# Substitutions in an antibody Fv against an Rrf2 family regulator

The target was an Rrf2 family transcriptional regulator from Flavobacteriia.

Target sequence: MLSKSSTYAIRAVLFLSLNSDDEKKYNPKSIAEIIDIPAPFLAKTLQELTKRNIISSRKGRNGGFYLTDADRQNSMISIVAAIDGLEKFQGCSLGLPVCDSENPCPIHHLVSPLRNKLVGELTNKTIASFSKEIKEGHTHLF

Starting Fv, numbered sequentially along each chain: VH: QVQLVQSGAEVKKPGASVKVSCKAFGYTDTLYVIHWVRQAPGQGLEWVGWIIPVLGFPNYAQKFQGRVTMTRDTSISTAYMELSRLRSDDTAVYYCARLDLVHGIRIIWGQGTMVTVSS VL: DIQMTQSPSSVSASVGDRVTIACRASESVGDLLNWYQQRPGKAPQLLIYAATKVLSGVPSRFSGSGSGTDFTLTINSLQPEDFATYYCQQFYSLDYTFGGGTKLEIK

Structure prediction before any mutation:
């Protein structure tokens, strides 16, 4: 399951994928206002994504955050990895110390396929793939 | 800079199992996936599955479900593919390939491992 | 699973020719389609990712087009090193599939 932090990060990255480039950059306040999320939270998030090479930034008067075409080809799961890490996809949904196909918790056989599907799709799909669907009107961000 | 080196060729009888290794050299802490792809002599490419090593999370092609196991040992930067209940039509070159999930247009291939299944 | 059909299965051409190779998916894969080149005895090499994005270091004579179900690889002004087998591969579904391949031979 995605944390609130990861959901905000994904929304911000998809906004930047649709609206930014090396000539059109956005500061954290502008992004936060447009997509209606807390600005201080977003500033920290965008800095971490830049540190992990998922998005790009430029310092100075005409600076801000943006995506290059190469950034758009990064996997969607890389955003989640940068913000929350991936350890939560390995644990038991009931918090048991041992929970696998040989020693299942009561809901393992229900939850594990759904989690594996989510992880697989986020790994397989790029930022560009998701933002293209929005641009073409098949999905929405607002 | 990253190189993938696979284990050597194997000759097996029908019904046996084979385990192919894929060791990474020049490793970074980039998030990545290891794919396994095979090619029978004179034939096309066939995807077998992938594994996310940091998670130990495999995904197998439906055709191989129940016969293939993909694992890894992160301490030695090595991924493994094991194929059981071998039959003659499993004779192929087996490739591993690394796909980075940040800068995800980089694919690095191992040299291939010939597996021959004959009676 | 998603079936990938390449055509033609082989093509004979001369240096300097323009060649097109078609790949059809049994259902829409969006633009999540790669093209690979494989020389004899070698591992495949990625040429084009996501239908149209030519990889760094790939000669400009290679291009890809299409989306949905119909895709084309085009090689303008063939060179001797381009004689190889070409594969398309969808990565839209988690059960990845390759096309059957197109062998490009010297005429």
């Amino acid at each position: 399951m995605l944390s609130k932090s990861s959901t905000y990060a994904i929304r911000a990255v998809l906004f930047l994928s649709l609206n930014s480039d090396d000539e059109k950059k956005y500061n954290p306040k502008s992004i936060a206002e447009i997509i209606d999320i807390p600005a201080p939270f977003l500033a920290k998030t965008l800095q971490e994504l830049t540190k992990r090479n998922i998005i790009s930034s430029r310092k100075g008067r005409n600076g801000g955050f943006y995506l290059t075409d190469a950034d758009r080809q990064n996997s969607m799961i890389s955003i989640v990895a940068a913000i929350d890490g991936l350890e939560k996809f390995q644990g038991c949904s009931l918090g048991l110390p041992v929970c696998d196909s040989e020693n299942p918790c009561p809901i393992h056989h229900l939850v594990s396929p759904l989690r594996n599907k989510l992880v697989g799709e986020l790994t397989n799909k790029t930022i560009a793939s998701f933002s293209k669907e929005i641009k073409e009107g098949h999905t929405h961000l607002f | 800079q990253v190189q993938l080196v696979q284990s050597g060729a194997e000759v097996k009888k029908p019904g046996a199992s084979v385990k192919v290794s894929c060791k990474a050299f020049g490793y970074t802490d980039t998030l990545y996936v290891i794919h396994w792809v095979r090619q029978a002599p004179g034939q096309g490419l066939e995807w077998v599955g992938w594994i996310i090593p940091v998670l130990g999370f495999p995904n197998y092609a439906q055709k191989f479900q129940g016969r293939v196991t993909m694992t890894r040992d992160t301490s030695i930067s090595t991924a493994y593919m094991e194929l059981s209940r071998l039959r003659s039509d499993d004779t192929a070159v087996y490739y591993c390939a690394r796909l980075d999930l940040v800068h995800g247009i980089r694919i690095i291939w191992g040299q291939g491992t010939m597996v021959t299944v004959s009676s | 699973d998603i079936q990938m059909t390449q055509s033609p299965s082989s093509v004979s051409a001369s240096v300097g020719d323009r060649v097109t190779i078609a790949c059809r998916a049994s259902e829409s894969v969006g633009d999540l389609l790669n093209w690979y080149q494989q020389r004899p005895g070698k591992a495949p090499q990625l040429l084009i990712y996501a239908a149209t994005k030519v990889l760094s270091g790939v000669p400009s004579r290679f291009s890809g087009s299409g989306s949905g179900t119909d895709f084309t690889l085009t090689i303008n002004s063939l060179q001797p090193e381009d004689f190889a087998t070409y594969y398309c591969q969808q990565f839209y579904s988690l059960d990845y599939t390759f096309g059957g391949g197109t062998k490009l031979e010297i005429k």

All structures were predicted, and effects on binding were computed from them rather than measured.

## 1. VH W50T and G104N

The design bearing VH W50T and G104N underperformed the starting baseline in the predictions. VH W50 had rested against target G120, which the shorter threonine no longer reliably reached. VH G104 had grazed target Q73 and N74, while asparagine found no lasting partner. The salt bridge from VL D31 to target K132 also disappeared. Neither substitution was kept.

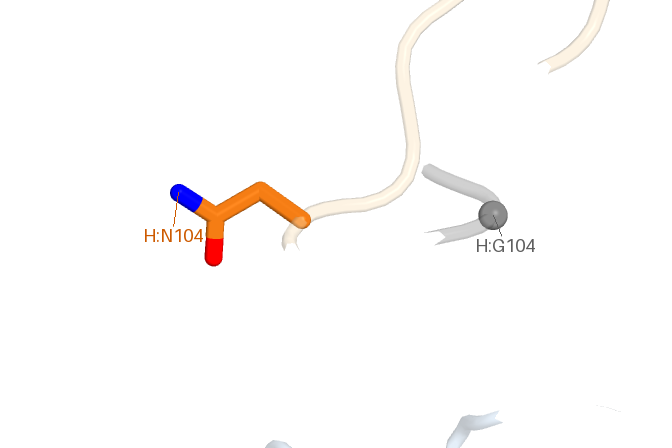
VH G104N, with the old binder laid onto the new pose, the old residue gray and the new orange; target residues, otherwise blue, were too distant to draw. Throughout, dashed lines are the polar contacts of just the one model drawn; some don't hold up in repeat predictions, and the text doesn't count them.

## 2. VH F57L and G104M

In silico, the affinity of the VH F57L and G104M design improved over the baseline. Leucine preserved the contacts of VH F57 with target N116 and V119, while methionine supplied a flexible side chain that settled against target S75. This added packing may have outweighed the loss of contact between VH H103 and target N53, although either substitution could have been responsible. Both entered the baseline.

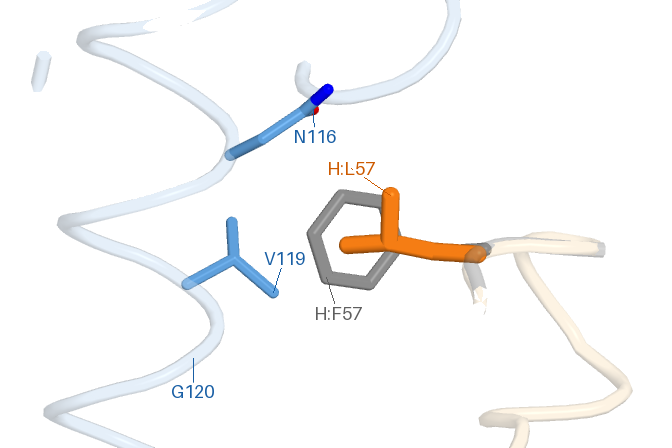
VH F57L beside target N116, V119 and G120.

## 3. VH L57Y

With VH L57Y, affinity for the target was predicted to decrease. Tyrosine still lay against target N116 and V119 and added a hydrogen bond to the N116 backbone, while VL L94 exchanged contact with target N124 for K117. The new bond evidently brought no net benefit, perhaps because this helical surface accommodated a compact aliphatic group more easily than a ring. Leucine was retained.

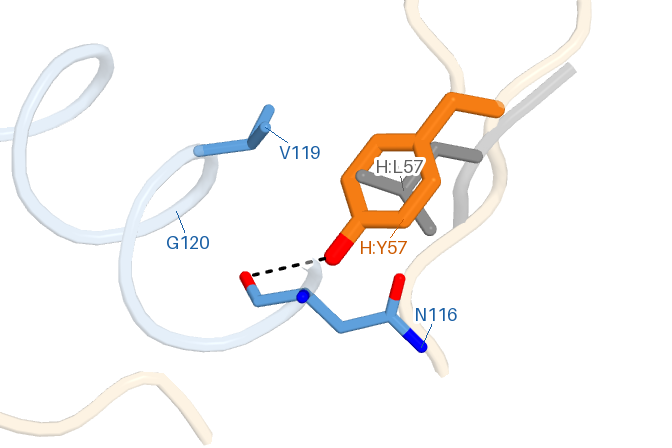
VH L57Y beside target N116, V119 and G120.

## 4. VL L94I and Y96Q

In the VL L94I and Y96Q design, predicted recognition of the target was better. In CDR-L3, isoleucine stayed against target G120 and E121, and glutamine preserved the hydrogen bond to target N124, but both positions ceased to pack against N124. VH W50 now did so, suggesting that the pair had made room for it. VH M104 also gained a backbone hydrogen bond with target Q73, and VL S67 bonded to target K132. This design became the baseline.

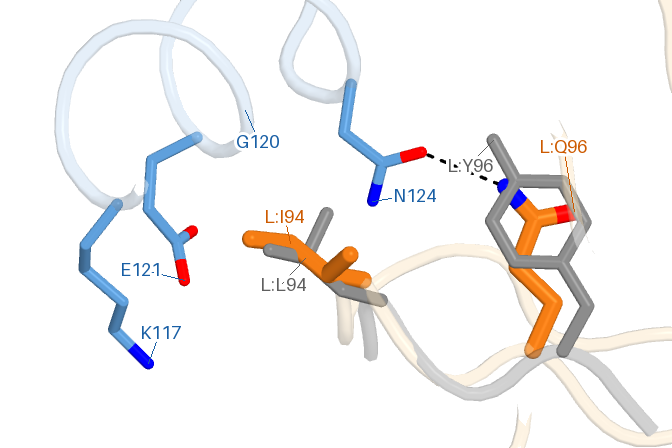
VL L94I and Y96Q with target K117, G120, E121 and N124.

## 5. VL F91V and S93A

The VL F91V and S93A design was expected to bind about as well as the baseline. Before and after, both positions hydrogen-bonded to target N124 through their backbones, which probably explained why smaller side chains were tolerated. The bond from VL S67 to target K132 was lost without evident cost. The baseline was unchanged.

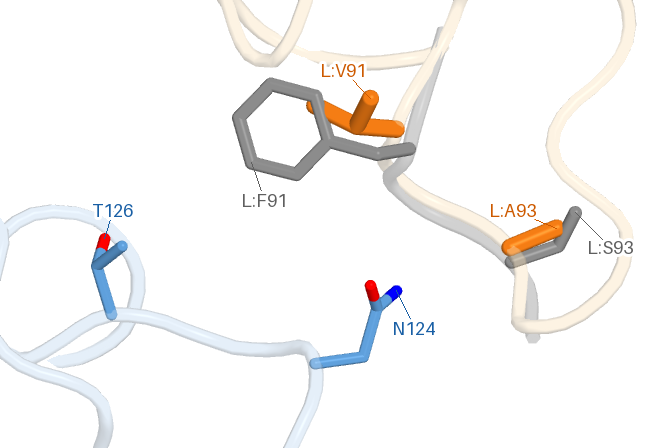
VL F91V and S93A with target N124 and T126.

## 6. VH I52F and M104W

The design bearing VH I52F and M104W fell short of the baseline in the predictions. Phenylalanine reached target I77, L86 and V119 but gave up isoleucine's contact with T123. Tryptophan still bonded to the backbone of target Q73 but lacked methionine's packing against S75. VH W50 also parted from target N124, so the bulkier rings may have disturbed the surrounding fit. Neither was kept.

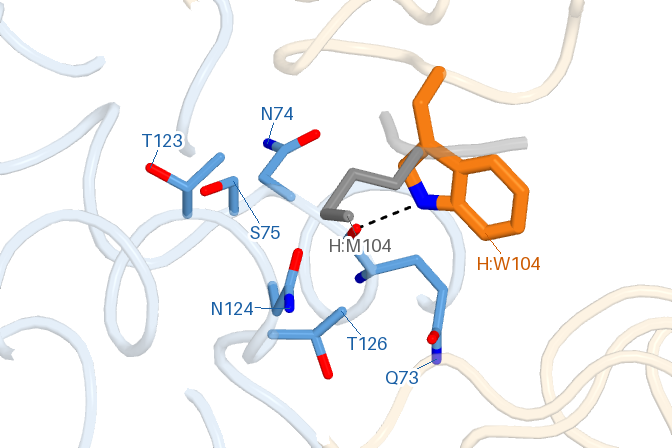
VH M104W near target Q73, N74, S75, T123 and N124.

## 7. VH L101S and I105Y

Computed affinity of the VH L101S and I105Y design declined relative to the baseline. Serine preserved the backbone pairing of CDR-H3 with target S75, but not leucine's packing against S75 and T123. Tyrosine kept isoleucine's contact with target Q73 and extended to A70, while VH V102 left target N53. Removal of leucine's nonpolar bulk was a plausible cause, though not an isolated one. The baseline stood.

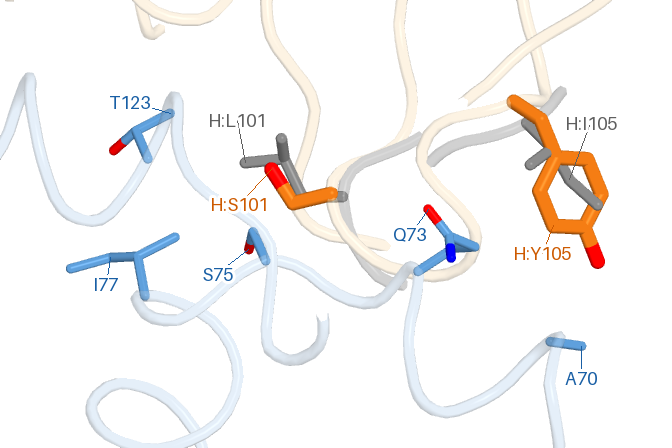
VH L101S and I105Y with target A70, Q73, S75, I77 and T123.

## 8. VH W50P and VL Y92F

With VH W50P and VL Y92F, affinity was predicted to fall sharply. Tryptophan had covered target G120, T123 and N124, whereas proline made no persistent contact and may also have strained the local backbone. Phenylalanine remained against target K125 but lost the backbone hydrogen bond to it. The bonds from VL Q96 to target N124 and VL S67 to target K132 also vanished, suggesting a wider disruption. Both substitutions were discarded.

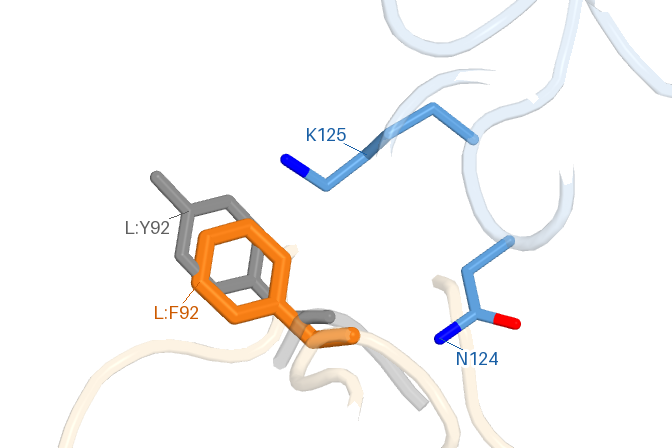
VL Y92F beside target N124 and K125.

## 9. VH L101G and VL I94L

In the VH L101G and VL I94L design, modelled recognition was far poorer. Glycine merely brushed target N74, losing both leucine's packing against target S75 and T123 and the backbone pairing that serine had preserved. The reversion at VL 94 maintained contact with target G120 and E121. Glycine was therefore the likelier cause, perhaps by leaving a cavity and loosening CDR-H3. Neither substitution was retained.

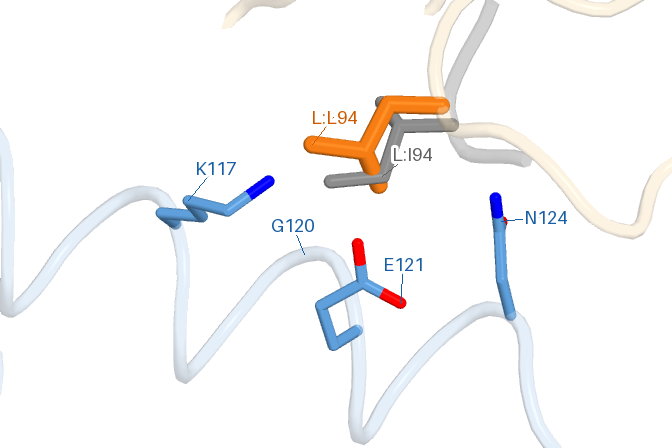
VL I94L with target K117, G120, E121 and N124.

## 10. VH V102S and H103Y

The VH V102S and H103Y design was expected to bind less tightly than the baseline. Serine traded valine's contact with target N53 for a backbone hydrogen bond to target N74. Tyrosine stayed against target A70 but lacked histidine's hydrogen bonds to D71 and N74. Its longer side chain may have been poorly placed to reach the aspartate. The baseline was kept.

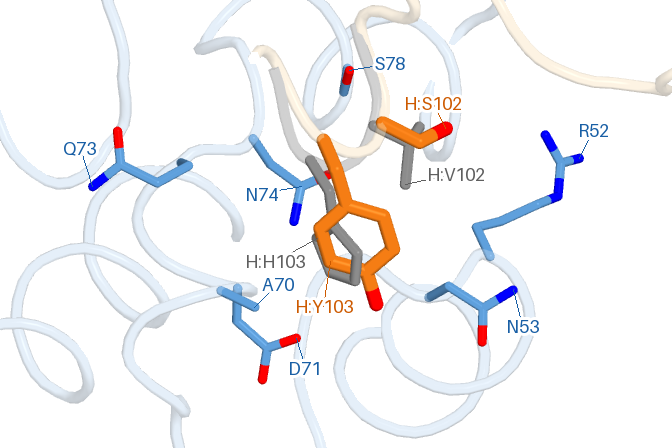
VH V102S and H103Y near target N53, A70, D71 and N74.

## 11. VH I52N and H103Y

The design bearing VH I52N and H103Y was predicted to perform far below the baseline. Asparagine lost isoleucine's contact with target T123 and only skimmed L86, and VH W50 separated from target N124. Tyrosine again lacked the bond to target D71, although the backbone bond to N74 survived. A polar residue at VH 52 may have compounded the loss of histidine. Both substitutions were dropped.

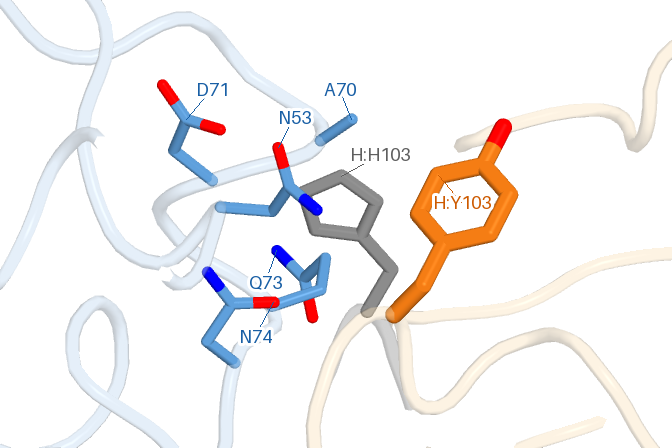
VH H103Y with target N53, A70, D71, Q73 and N74.

## 12. VH V102S

In silico, the affinity of the VH V102S design was on par with the baseline. Valine's packing against target N53 gave way to glancing contacts with N53 and N74, and the VH V54 backbone gained a hydrogen bond to target Q90. Because serine alone was tolerated, VH H103Y probably accounted for the decline in design 10. Valine remained in the baseline.

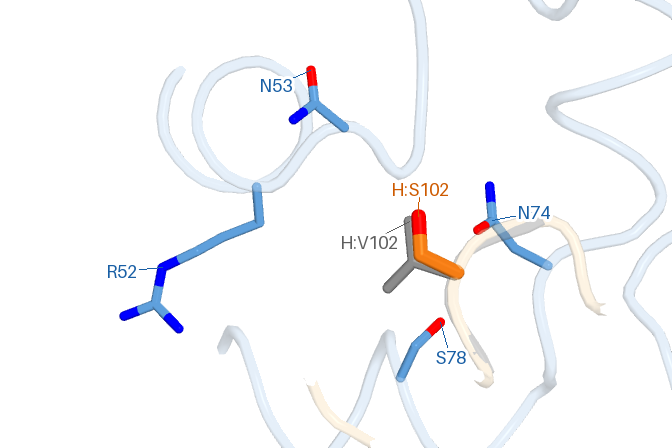
VH V102S with target R52, N53, N74 and S78.

## 13. VH W50Y and VL S93T

With VH W50Y and VL S93T, affinity was predicted to stay about level. Tyrosine replaced tryptophan's broad packing with a hydrogen bond to target N124, while VL Q96 lost its own bond to that residue. Threonine preserved the backbone bond from VL 93 to target N124. New hydrogen bonds from VH V54 to target Q90 and VH H103 to target N53 may have offset the losses. The baseline did not change.

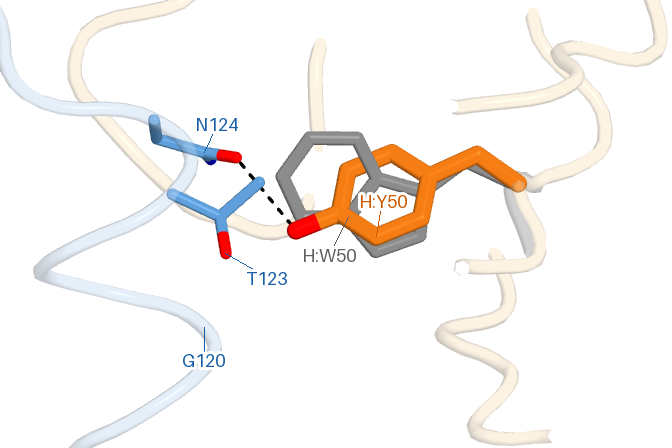
VH W50Y beside target G120, T123 and N124.

## 14. VL Y92D and I94Y

In the VL Y92D and I94Y design, predicted recognition was poorer. Aspartate gave up the packing and backbone bond to target K125. It formed a salt bridge with target K132 but lay close to E133, where repulsion may have eroded the benefit. Tyrosine at VL 94 kept contact with target E121 but not G120, and VL L32 also left target K125. Neither substitution was carried forward.

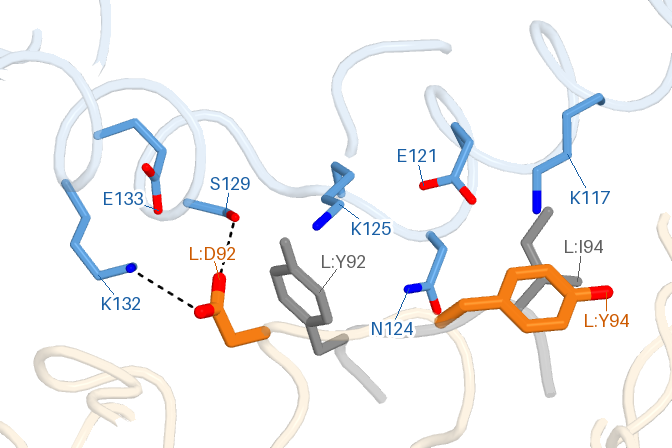
VL Y92D and I94Y near target E121, K125, K132 and E133.

## 15. VL L32D

The VL L32D design was expected to bind more tightly than the baseline. This CDR-L1 leucine had leaned against target K125 and S129, whereas aspartate hydrogen-bonded to S129. A small acidic side chain plausibly suited this polar, lysine-flanked patch better. Although VL Y92 lost its packing against target K125, contacts appeared between VH V54 and target Q90, VH I105 and target A70, and VL K53 and target D69. The substitution joined the baseline.

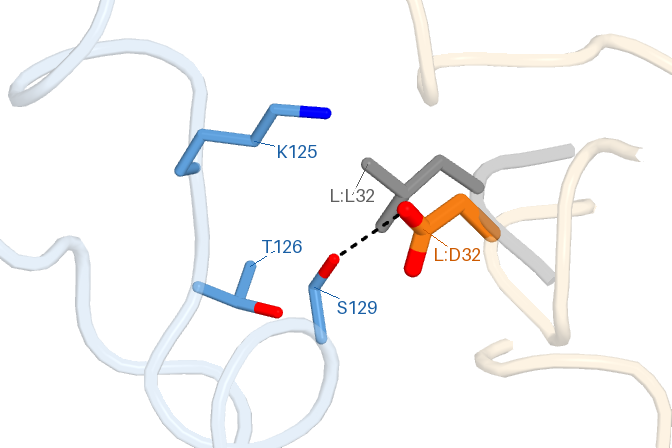
VL L32D with target K125, T126 and S129.

## 16. VL F91Y

The design bearing VL F91Y performed like the baseline in the predictions. The backbone bond to target N124 persisted, and tyrosine added a hydrogen bond to target Q73. Any gain may have been cancelled as VH I105 withdrew from target A70 and VL I94 from target E121. Phenylalanine was retained.

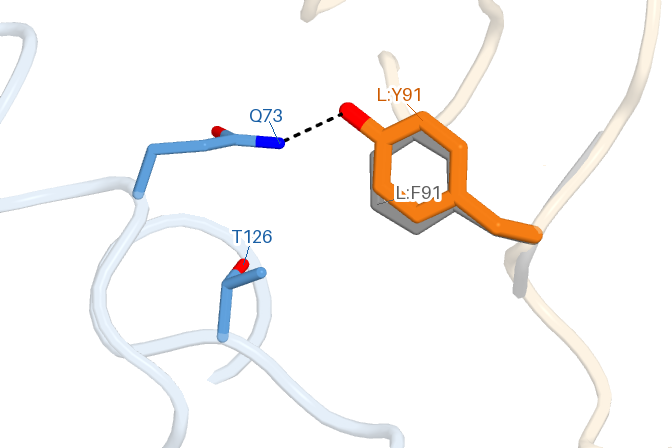
VL F91Y beside target Q73 and T126.

## The final design and the target's preferences

Design 15 was the best overall, combining VH F57L and G104M with VL L32D, L94I and Y96Q. It ranked far above the starting Fv, and its interface was predicted with confidence.

Final Fv: VH: QVQLVQSGAEVKKPGASVKVSCKAFGYTDTLYVIHWVRQAPGQGLEWVGWIIPVLGLPNYAQKFQGRVTMTRDTSISTAYMELSRLRSDDTAVYYCARLDLVHMIRIIWGQGTMVTVSS VL: DIQMTQSPSSVSASVGDRVTIACRASESVGDDLNWYQQRPGKAPQLLIYAATKVLSGVPSRFSGSGSGTDFTLTINSLQPEDFATYYCQQFYSIDQTFGGGTKLEIK

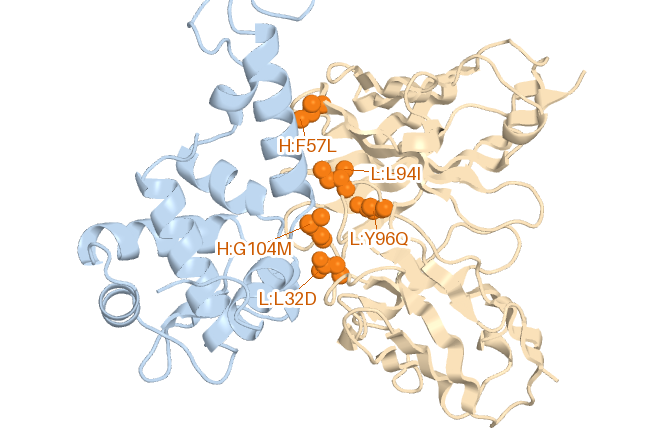
The final complex, with the target pale blue, the binder pale orange and side chains differing from the start shown as orange spheres.

The predictions favored hydrophobic packing along the target helix from N116 to N124. This meant an aromatic residue at VH 50, where tyrosine was tolerated in place of tryptophan, and medium-sized aliphatic residues at VH I52, L57 and L101 and VL I94. Target N124 also drew hydrogen bonds from VL Q96 and the CDR-L3 backbone. Along target A70 to S75, the preferred CDR-H3 combined backbone pairing with histidine at VH 103, facing target D71, and flexible methionine at VH 104. Near target K125 and S129, the best combination was tyrosine at VL 92 and aspartate at VL 32. VL 91 and 93, which bonded through their backbones, tolerated change, as did VH 102.

Although many substitutions were seen only in pairs, the predictions argued against threonine or proline at VH 50, small residues at VH 101, asparagine at VH 52 and an acidic group near target E133. They also disfavored designs with larger aromatic residues at VH 52, 57, 103 or 104 or at VL 94. An added hydrogen bond or salt bridge often brought no predicted benefit when established packing was lost with it.